# Reading a nanobody's interface with TusA, mutation by mutation

The target is the sulfur carrier protein TusA.

Target sequence: MTHSVDAILDATGLNCPEPVMMLHNKVRDLAPGGLLKVIATDPSTRRDIPKFCVFLGHELVEQQEEAGTYLYWIRKKAD

Starting nanobody, numbered sequentially rather than by an antibody scheme: QVQLVETGGGLVQPGGSLRLSCTASGFTDPLSDMHWVRQAPGKGLEWLSGIYENYPGGFYADSVKGRFTISRDNAKNTLYLQMNSLQPDDTAVYFCAKLDFDDDGTPKVYWGQGTQVTVSS

The predicted pose of the binder on its target:
Amino acid sequence: MTHSVDAILDATGLNCPEPVMMLHNKVRDLAPGGLLKVIATDPSTRRDIPKFCVFLGHELVEQQEEAGTYLYWIRKKAD
Amino acid sequence: QVQLVETGGGLVQPGGSLRLSCTASGFTDPLSDMHWVRQAPGKGLEWLSGIYENYPGGFYADSVKGRFTISRDNAKNTLYLQMNSLQPDDTAVYFCAKLDFDDDGTPKVYWGQGTQVTVSS
């Protein structure tokens, strides 16, 4: 399934806590309702990214795992 | 019973400084995965800064980088936000938050009551 995304965060090769640290600023710069695709390789993101979404009320629209790569689609909550 | 309590808010003139404190009680893991967030009148929540146990220093929203400094005192279970060069746009209720999980692994956020910061001449 393909989503029309407004931004991409490439966090491949980074380990906890760096993917989530980058995510905070990337989502802050996103327009309300914008869709962000996150690409990561650290398995801890499976735990940390859902927690980030609950924290600030963003929607984790979809997540996928393929060959050591983790993909997340996050919709920034509307103001 | 877990609790987060913010203090240190108040009225300050533009260009001034304030230090906010957030004291955590009842948690079994001390000041890990904690953040400062604010809500300006009529606006949504705005993430400002966070600190993780295994990352030296804090990390910041670009809008406050260079003006705000997050820190912690583990002996006092207290998180701080030093705010310098305050401007009227910084007027908001400021909250601390601690991110964790419930017993079943569901993400959970603990919030303080908030402290009002007003920047006005």

Every structure here is a computer model, and every effect on binding is predicted from those models rather than measured.

## CDR3 beside the target's Arg47 and Lys51

What happens when F101G removes an aromatic side chain from the binder's CDR3? The candidate is expected to be a stronger binder than the starting design. Phe101 rests against the target's Arg47 and Lys51, while glycine makes no lasting contact.

Elsewhere, the binder's Asp102 now meets the target's Arg47, and its Leu45 and Trp111 reach the target's Leu56, although its Pro107 leaves the target's Pro50. A more flexible loop may let the nanobody settle differently, but the contacts alone don't establish the cause. F101G is kept in the baseline, the design that subsequent mutations are made on and compared with.

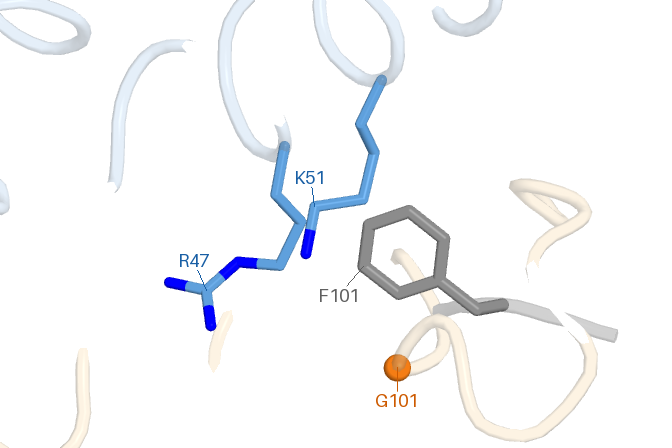
F101G beside the target's Arg47 and Lys51, with the old side chain in gray, the new one in orange and target residues in blue. Each close-up shows one of several predicted models, with close polar atoms joined by dashes; the description keeps to bonds found in a majority of the models.

## The hydrophobic patches at the target's Met21 and Phe55

How does the baseline respond to F59I+V109L, two exchanges among hydrophobic residues? The result is a large predicted loss. In CDR2, Phe59 lies against the target's Met21 and His24, and in CDR3, Val109 touches the target's Val54 and Phe55. The candidate has no reliable bound model, so its new contacts are unknown. Both mutations change shape while staying nonpolar, and either could be responsible.

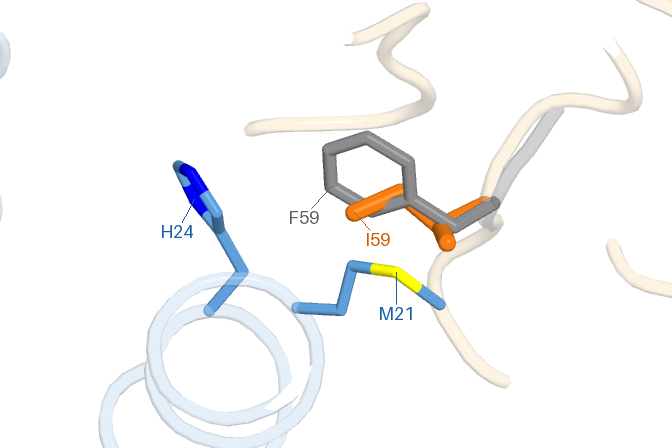
F59I overlaid on the baseline's pose, near the target's Met21 and His24.

What about A97V, at the base of CDR3? This candidate underperforms badly in silico. The binder's Ala97 puts its lone methyl group against the target's Phe55, and with valine there the nanobody cannot be placed with confidence. A plausible reading is that the space beside the ring is too tight for a branched side chain.

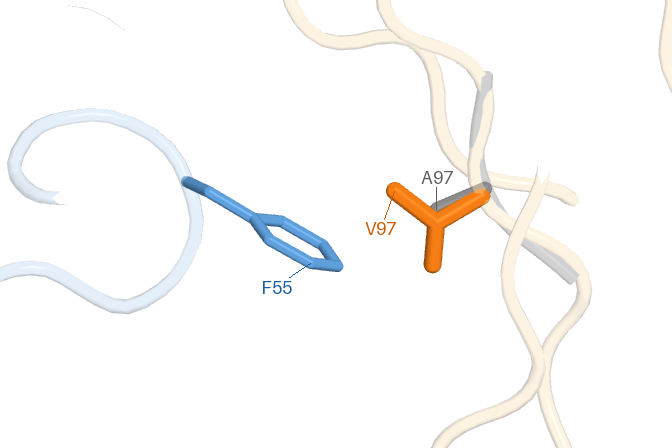
A97V superimposed on the baseline's pose, next to the target's Phe55.

## The loops facing the target's Lys51 and Pro17

What do two tyrosines, D33Y+N54Y, do in CDR1 and CDR2? They are expected to make a much weaker binder. In the baseline, Asp33 forms a salt bridge with the target's Lys51, while Asn54 only grazes the target's Cys16 and Pro17. No dependable complex emerges for the candidate. Losing the charge pair is a natural suspect, though added bulk at either site could also matter.

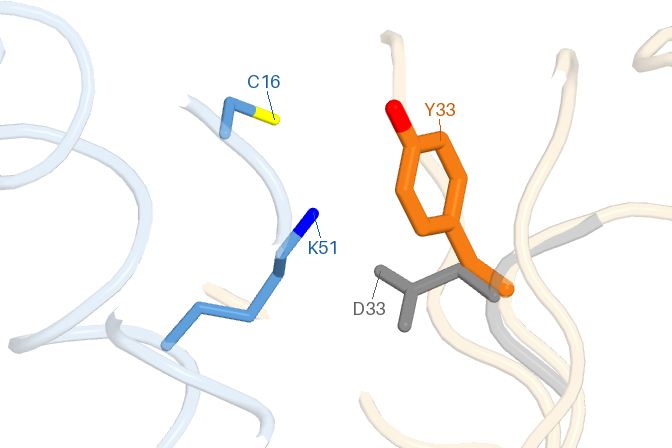
D33Y laid over the baseline's pose, with the target's Cys16 and Lys51.

How does P107L fare in CDR3? It brings a steep predicted loss. The binder's Pro107 sits against the target's Lys51 and Val54, and the leucine version has no clear position on TusA. Proline both offers a compact nonpolar surface and restricts the backbone, so leucine may disturb the contact, the loop's shape or both.

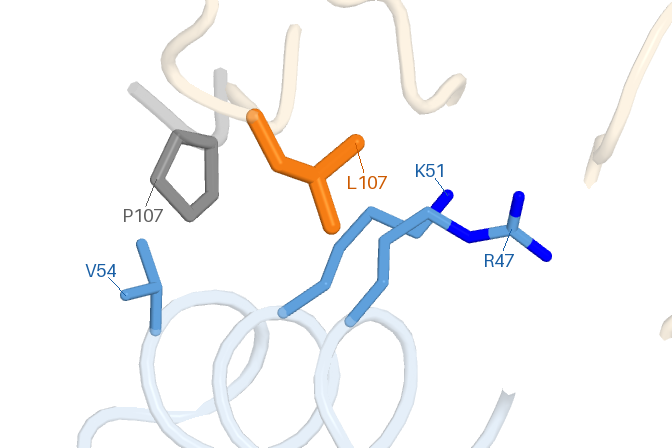
P107L on the baseline's pose, alongside the target's Arg47, Lys51 and Val54.

What follows from N54S, a smaller polar residue in CDR2? Predicted binding is essentially unchanged. Asn54 brushes the target's Cys16 and Pro17, and serine brushes only Pro17. The binder's Trp47 picks up the target's Arg28, while its Asp102 and Trp111 lose the target's Arg47 and Leu56, respectively. Position 54 looks peripheral, and the baseline keeps its asparagine.

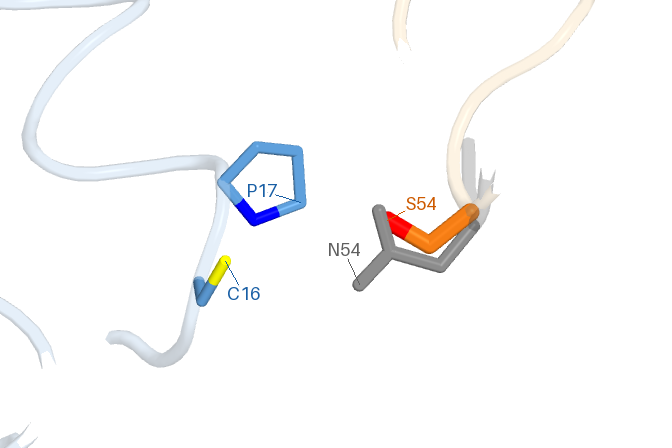
N54S next to the target's Cys16 and Pro17.

And a serine two positions earlier, Y52S? The candidate is expected to be a far weaker binder. The binder's Tyr52 leans on the target's Pro17, a familiar pairing of an aromatic face with a proline ring. Serine has no comparable surface to offer, which may be why the candidate lacks a trustworthy bound model.

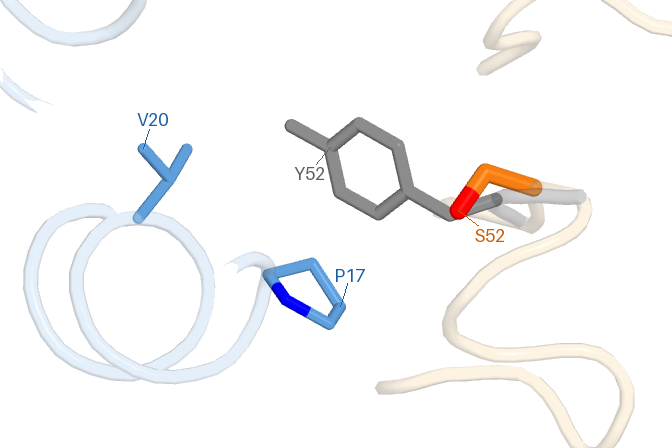
Y52S overlaid on the baseline's pose, near the target's Pro17 and Val20.

## Packing along the target's helices

Where does F59T+D102E leave the design? Far below the baseline in silico. The binder's Phe59 covers the target's Met21 and His24, and its Asp102 touches the target's Arg47. The candidate's placement is too uncertain to read new contacts. Like the earlier isoleucine candidate, it gives up the ring at position 59, but each carries a second mutation, so the ring's importance remains an inference.

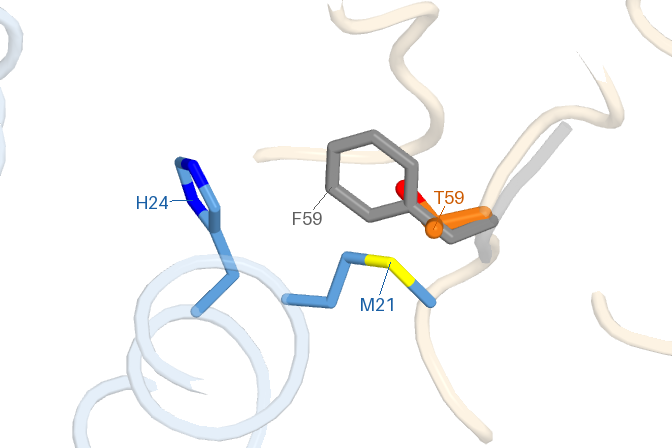
F59T superimposed on the baseline's pose, with the target's Met21 and His24.

What is the effect of V109Y in CDR3? A large predicted loss follows, with no convincing bound arrangement. The binder's Val109 fits against Val54 and Phe55 on a target helix. Tyrosine is much longer and ends in a polar hydroxyl, so it probably suits this close, nonpolar contact poorly.

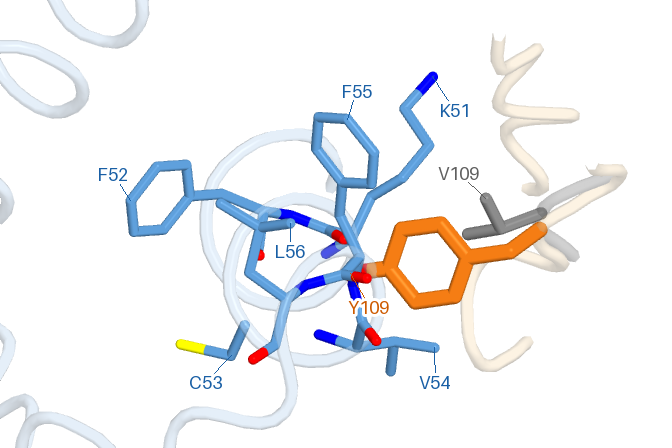
V109Y on the baseline's pose, beside the target's stretch from Lys51 to Leu56.

How does L99G+V109T compare with the baseline? It underperforms by a wide margin in silico. The binder's Leu99 spans the target's Lys51 and Phe55, and its Val109 meets the target's Val54 and Phe55. Glycine deletes one side chain, and threonine swaps a methyl of the other for a hydroxyl. There is no reliable complex to inspect, but both would thin the hydrophobic cover around that phenylalanine.

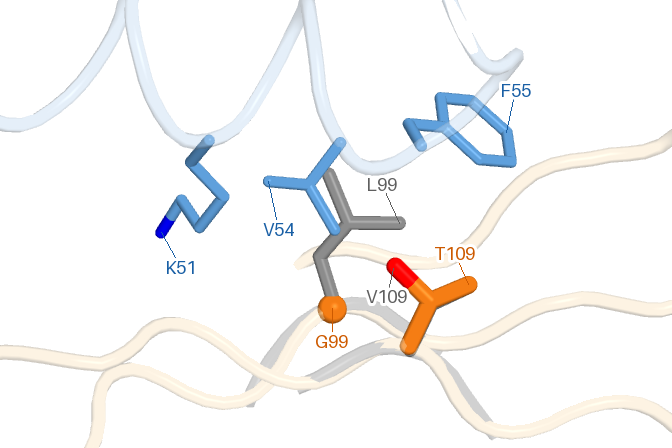
L99G+V109T laid over the baseline's pose, with the target's Lys51, Val54 and Phe55.

## Charged residues across the CDR loops

What happens when D33E lengthens the acidic side chain in CDR1 by one carbon? The answer is a predicted gain. Glu33 forms a salt bridge with the target's Lys51, just as aspartate does. The binder's Trp47 gains packing against the target's Arg28, while its Leu45 and Trp111 let go of the target's Leu56.

The extra reach may preserve the charge pair while allowing the framework to sit more comfortably. D33E joins F101G in the baseline.

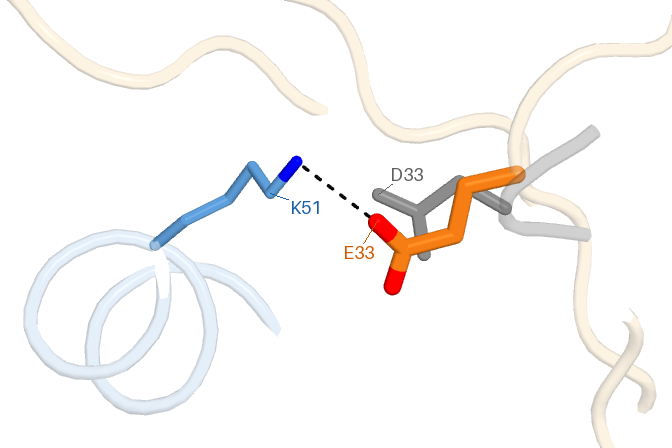
D33E facing the target's Lys51.

What does a positive charge in CDR2, Y52K, do? It is expected to give a much weaker binder. Tyr52's packing with the target's Pro17 disappears, and lysine only skims the target's Cys16 and Asp48. Farther away, the target's Arg28 loses its salt bridge to the binder's Glu46, along with its packing and backbone hydrogen bond with the binder's Trp47. Together with Y52S, this suggests that neither a short polar group nor a long charged one can stand in for the ring.

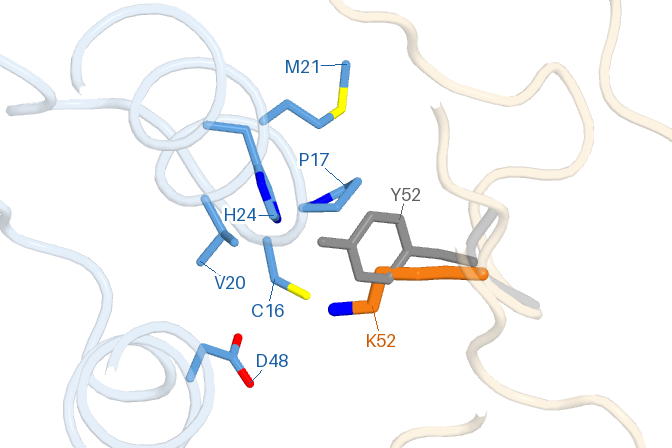
Y52K among target residues including Cys16, Pro17 and Asp48.

Suppose E33Y+L99E moves the glutamate from CDR1 to CDR3: what then? The predicted loss is severe. The pair removes both Glu33's salt bridge to the target's Lys51 and Leu99's nonpolar contact with the target's Lys51 and Phe55. The candidate cannot be positioned reliably, so nothing shows whether the relocated acid finds a partner, or which mutation costs more.

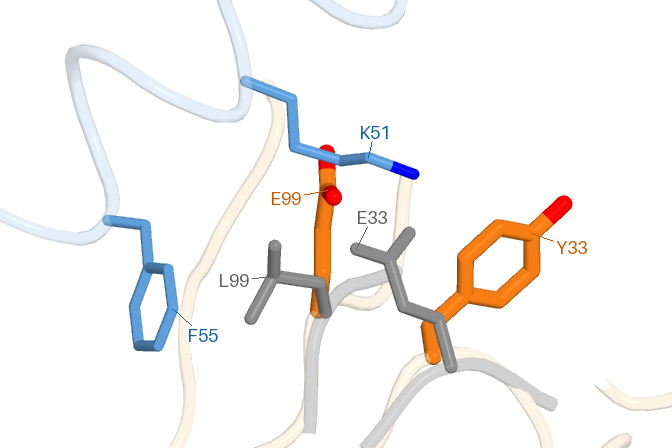
E33Y+L99E overlaid on the baseline's pose, near the target's Lys51 and Phe55.

How about taking a charge out of CDR3 with D103S? The candidate runs about level with the baseline in silico. Neither aspartate nor serine at this position stays in contact with TusA, which fits the lack of an effect. The mutation is not carried forward.

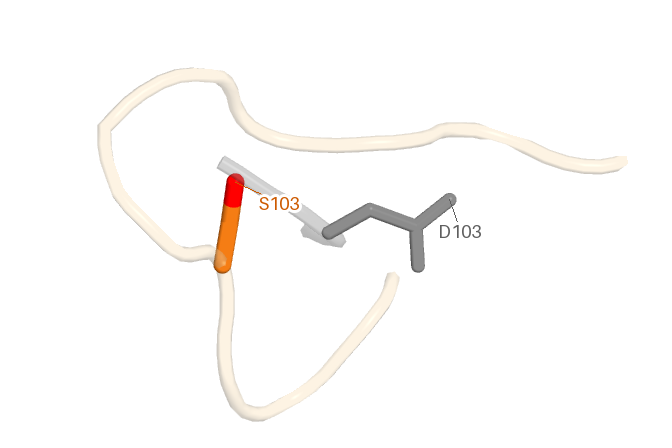
D103S with the baseline binder laid onto the candidate's pose, and no target residue close enough to draw.

## CDR3 along the helix bearing the target's Lys51 and Phe55

What comes of L99F, which replaces an aliphatic side chain with an aromatic one? It underperforms sharply in silico. The binder's Phe99 touches the same target residues as leucine, Lys51 and Phe55, so the contacts don't explain the drop. Perhaps the larger, flatter side chain fits less comfortably between them.

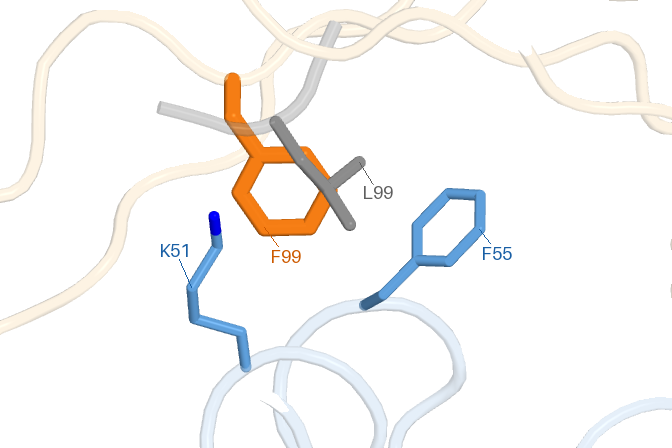
L99F beside the target's Lys51 and Phe55.

And what of an acid at the same position, L99D? This candidate is expected to be a far weaker binder. Aspartate loses leucine's contact with the target's Phe55 and scarcely reaches the target's Lys51. It probably sacrifices hydrophobic packing while putting a charge where water has limited access.

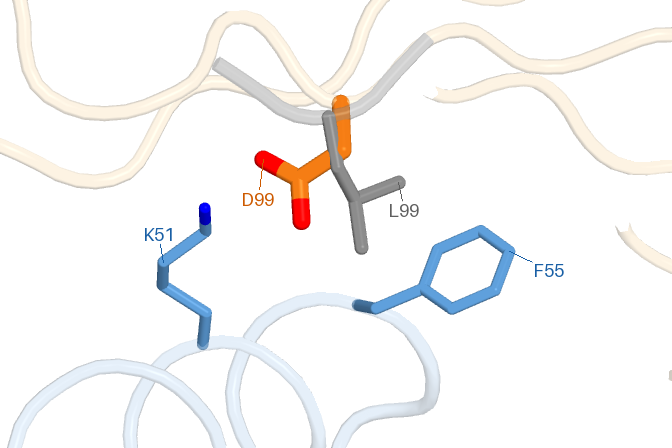
L99D with the target's Lys51 and Phe55.

How do two acids, L99D+P107E, behave around the target's lysine? They produce a large predicted loss. Asp99 now forms a salt bridge with the target's Lys51, but the binder's Glu33 loses its own. Glu107 still touches that lysine, yet the contacts that Leu99 and Pro107 made with the target's Phe55 and Val54 are gone.

The binder's Trp47 also loses its packing and backbone hydrogen bond with the target's Arg28. The candidate appears to trade one salt bridge for another while giving up nonpolar contact.

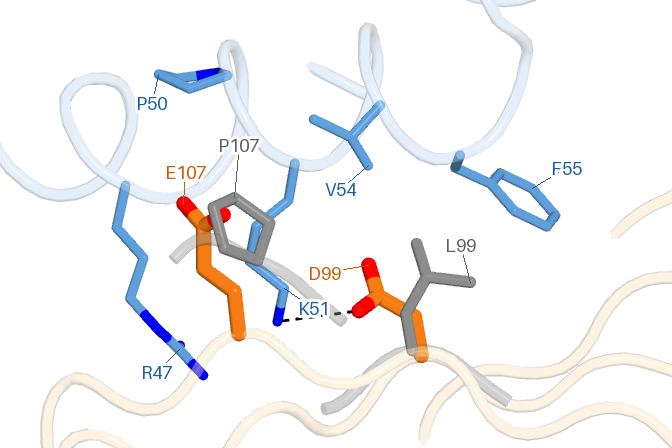
L99D+P107E against the target's Arg47, Pro50, Lys51, Val54 and Phe55.

What happens with G101F+K108L, which restores one CDR3 residue and makes another hydrophobic? The candidate outperforms the baseline in silico, and both mutations are kept. Phe101 again rests on the target's Arg47 and Lys51, whose long side chains offer an aromatic ring both nonpolar surface and positive charge. The binder's position 108 has no persistent target contact as either lysine or leucine.

Crediting the ring is tempting, but removing it from the starting design was also a predicted gain. Its value may depend on Glu33 or Leu108 being present, or K108L may help indirectly through loop shape or charge. This candidate cannot separate those possibilities.

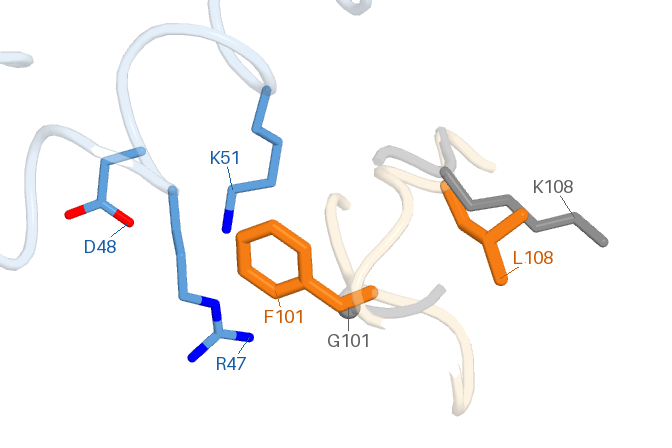
G101F+K108L shown with the target's Arg47, Asp48 and Lys51.

How does this baseline take A97N+L99W? It suffers a heavy predicted loss. The binder's Ala97 and Leu99 both touch the target's Phe55, with Leu99 also meeting the target's Lys51, and the candidate has no credible bound model. Both mutations add bulk, so crowding is a reasonable guess that agrees with A97V and L99F.

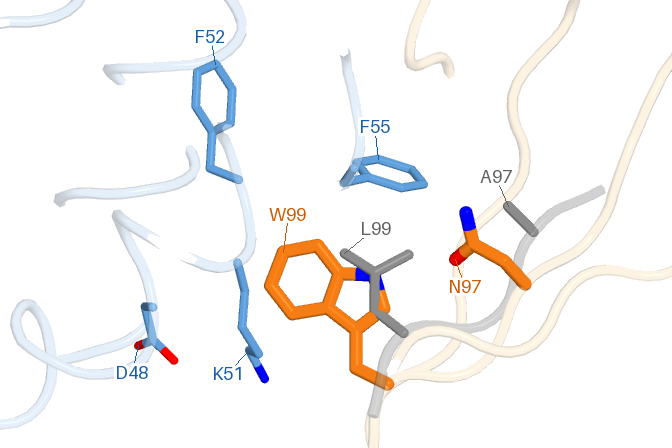
A97N+L99W near the target's Asp48, Lys51, Phe52 and Phe55.

## The interface as a whole

The best design overall is the starting nanobody with D33E+K108L, position 101 having returned to phenylalanine. It is expected to be a much stronger binder than the start, and its interface is modelled with confidence.

Its sequence: QVQLVETGGGLVQPGGSLRLSCTASGFTDPLSEMHWVRQAPGKGLEWLSGIYENYPGGFYADSVKGRFTISRDNAKNTLYLQMNSLQPDDTAVYFCAKLDFDDDGTPLVYWGQGTQVTVSS

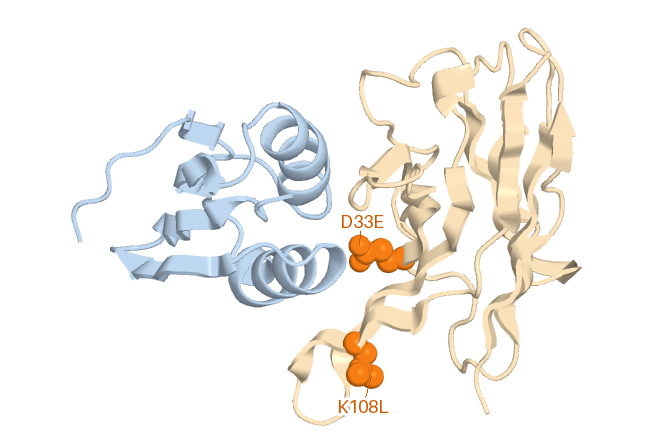
The whole final complex, with TusA in pale blue, the nanobody in pale orange and the side chains that differ from the start as orange spheres.

Above all, the predictions favor a closely fitted pocket for the target's Phe55. The binder builds it from His35, Ala97, Leu99 and Val109, together with framework residues Val37, Trp47 and Trp111. Among the residues tried, the preference is for tiny alanine at 97, aliphatic leucine at 99 and compact valine at 109.

At the target's Lys51, they favor an acid at binder position 33, with glutamate ahead of aspartate, and nonpolar support from Leu99 and Pro107. The binder's Phe101 covers the target's Arg47 and Lys51 in the best design, but its benefit is not separated from that of Leu108.

On the rest of the site, they favor aromatic CDR2 residues, most clearly Tyr52 against the target's Pro17 and more tentatively Phe59 against the target's Met21 and His24. The binder's Tyr55, never varied, also covers the target's Pro17 and Met21. The framework adds polar contacts, with Glu46, Trp47 and Ser63 engaging the target's Arg28, and Tyr60 and Asp62 making backbone hydrogen bonds with the target's Asn25.

Serine is tolerated at the binder's peripheral positions 54 and 103. The predictions argue against adding bulk or charge to the pocket around the target's Phe55, removing the rings of the binder's Tyr52 or Pro107, and giving up hydrophobic packing for a new salt bridge.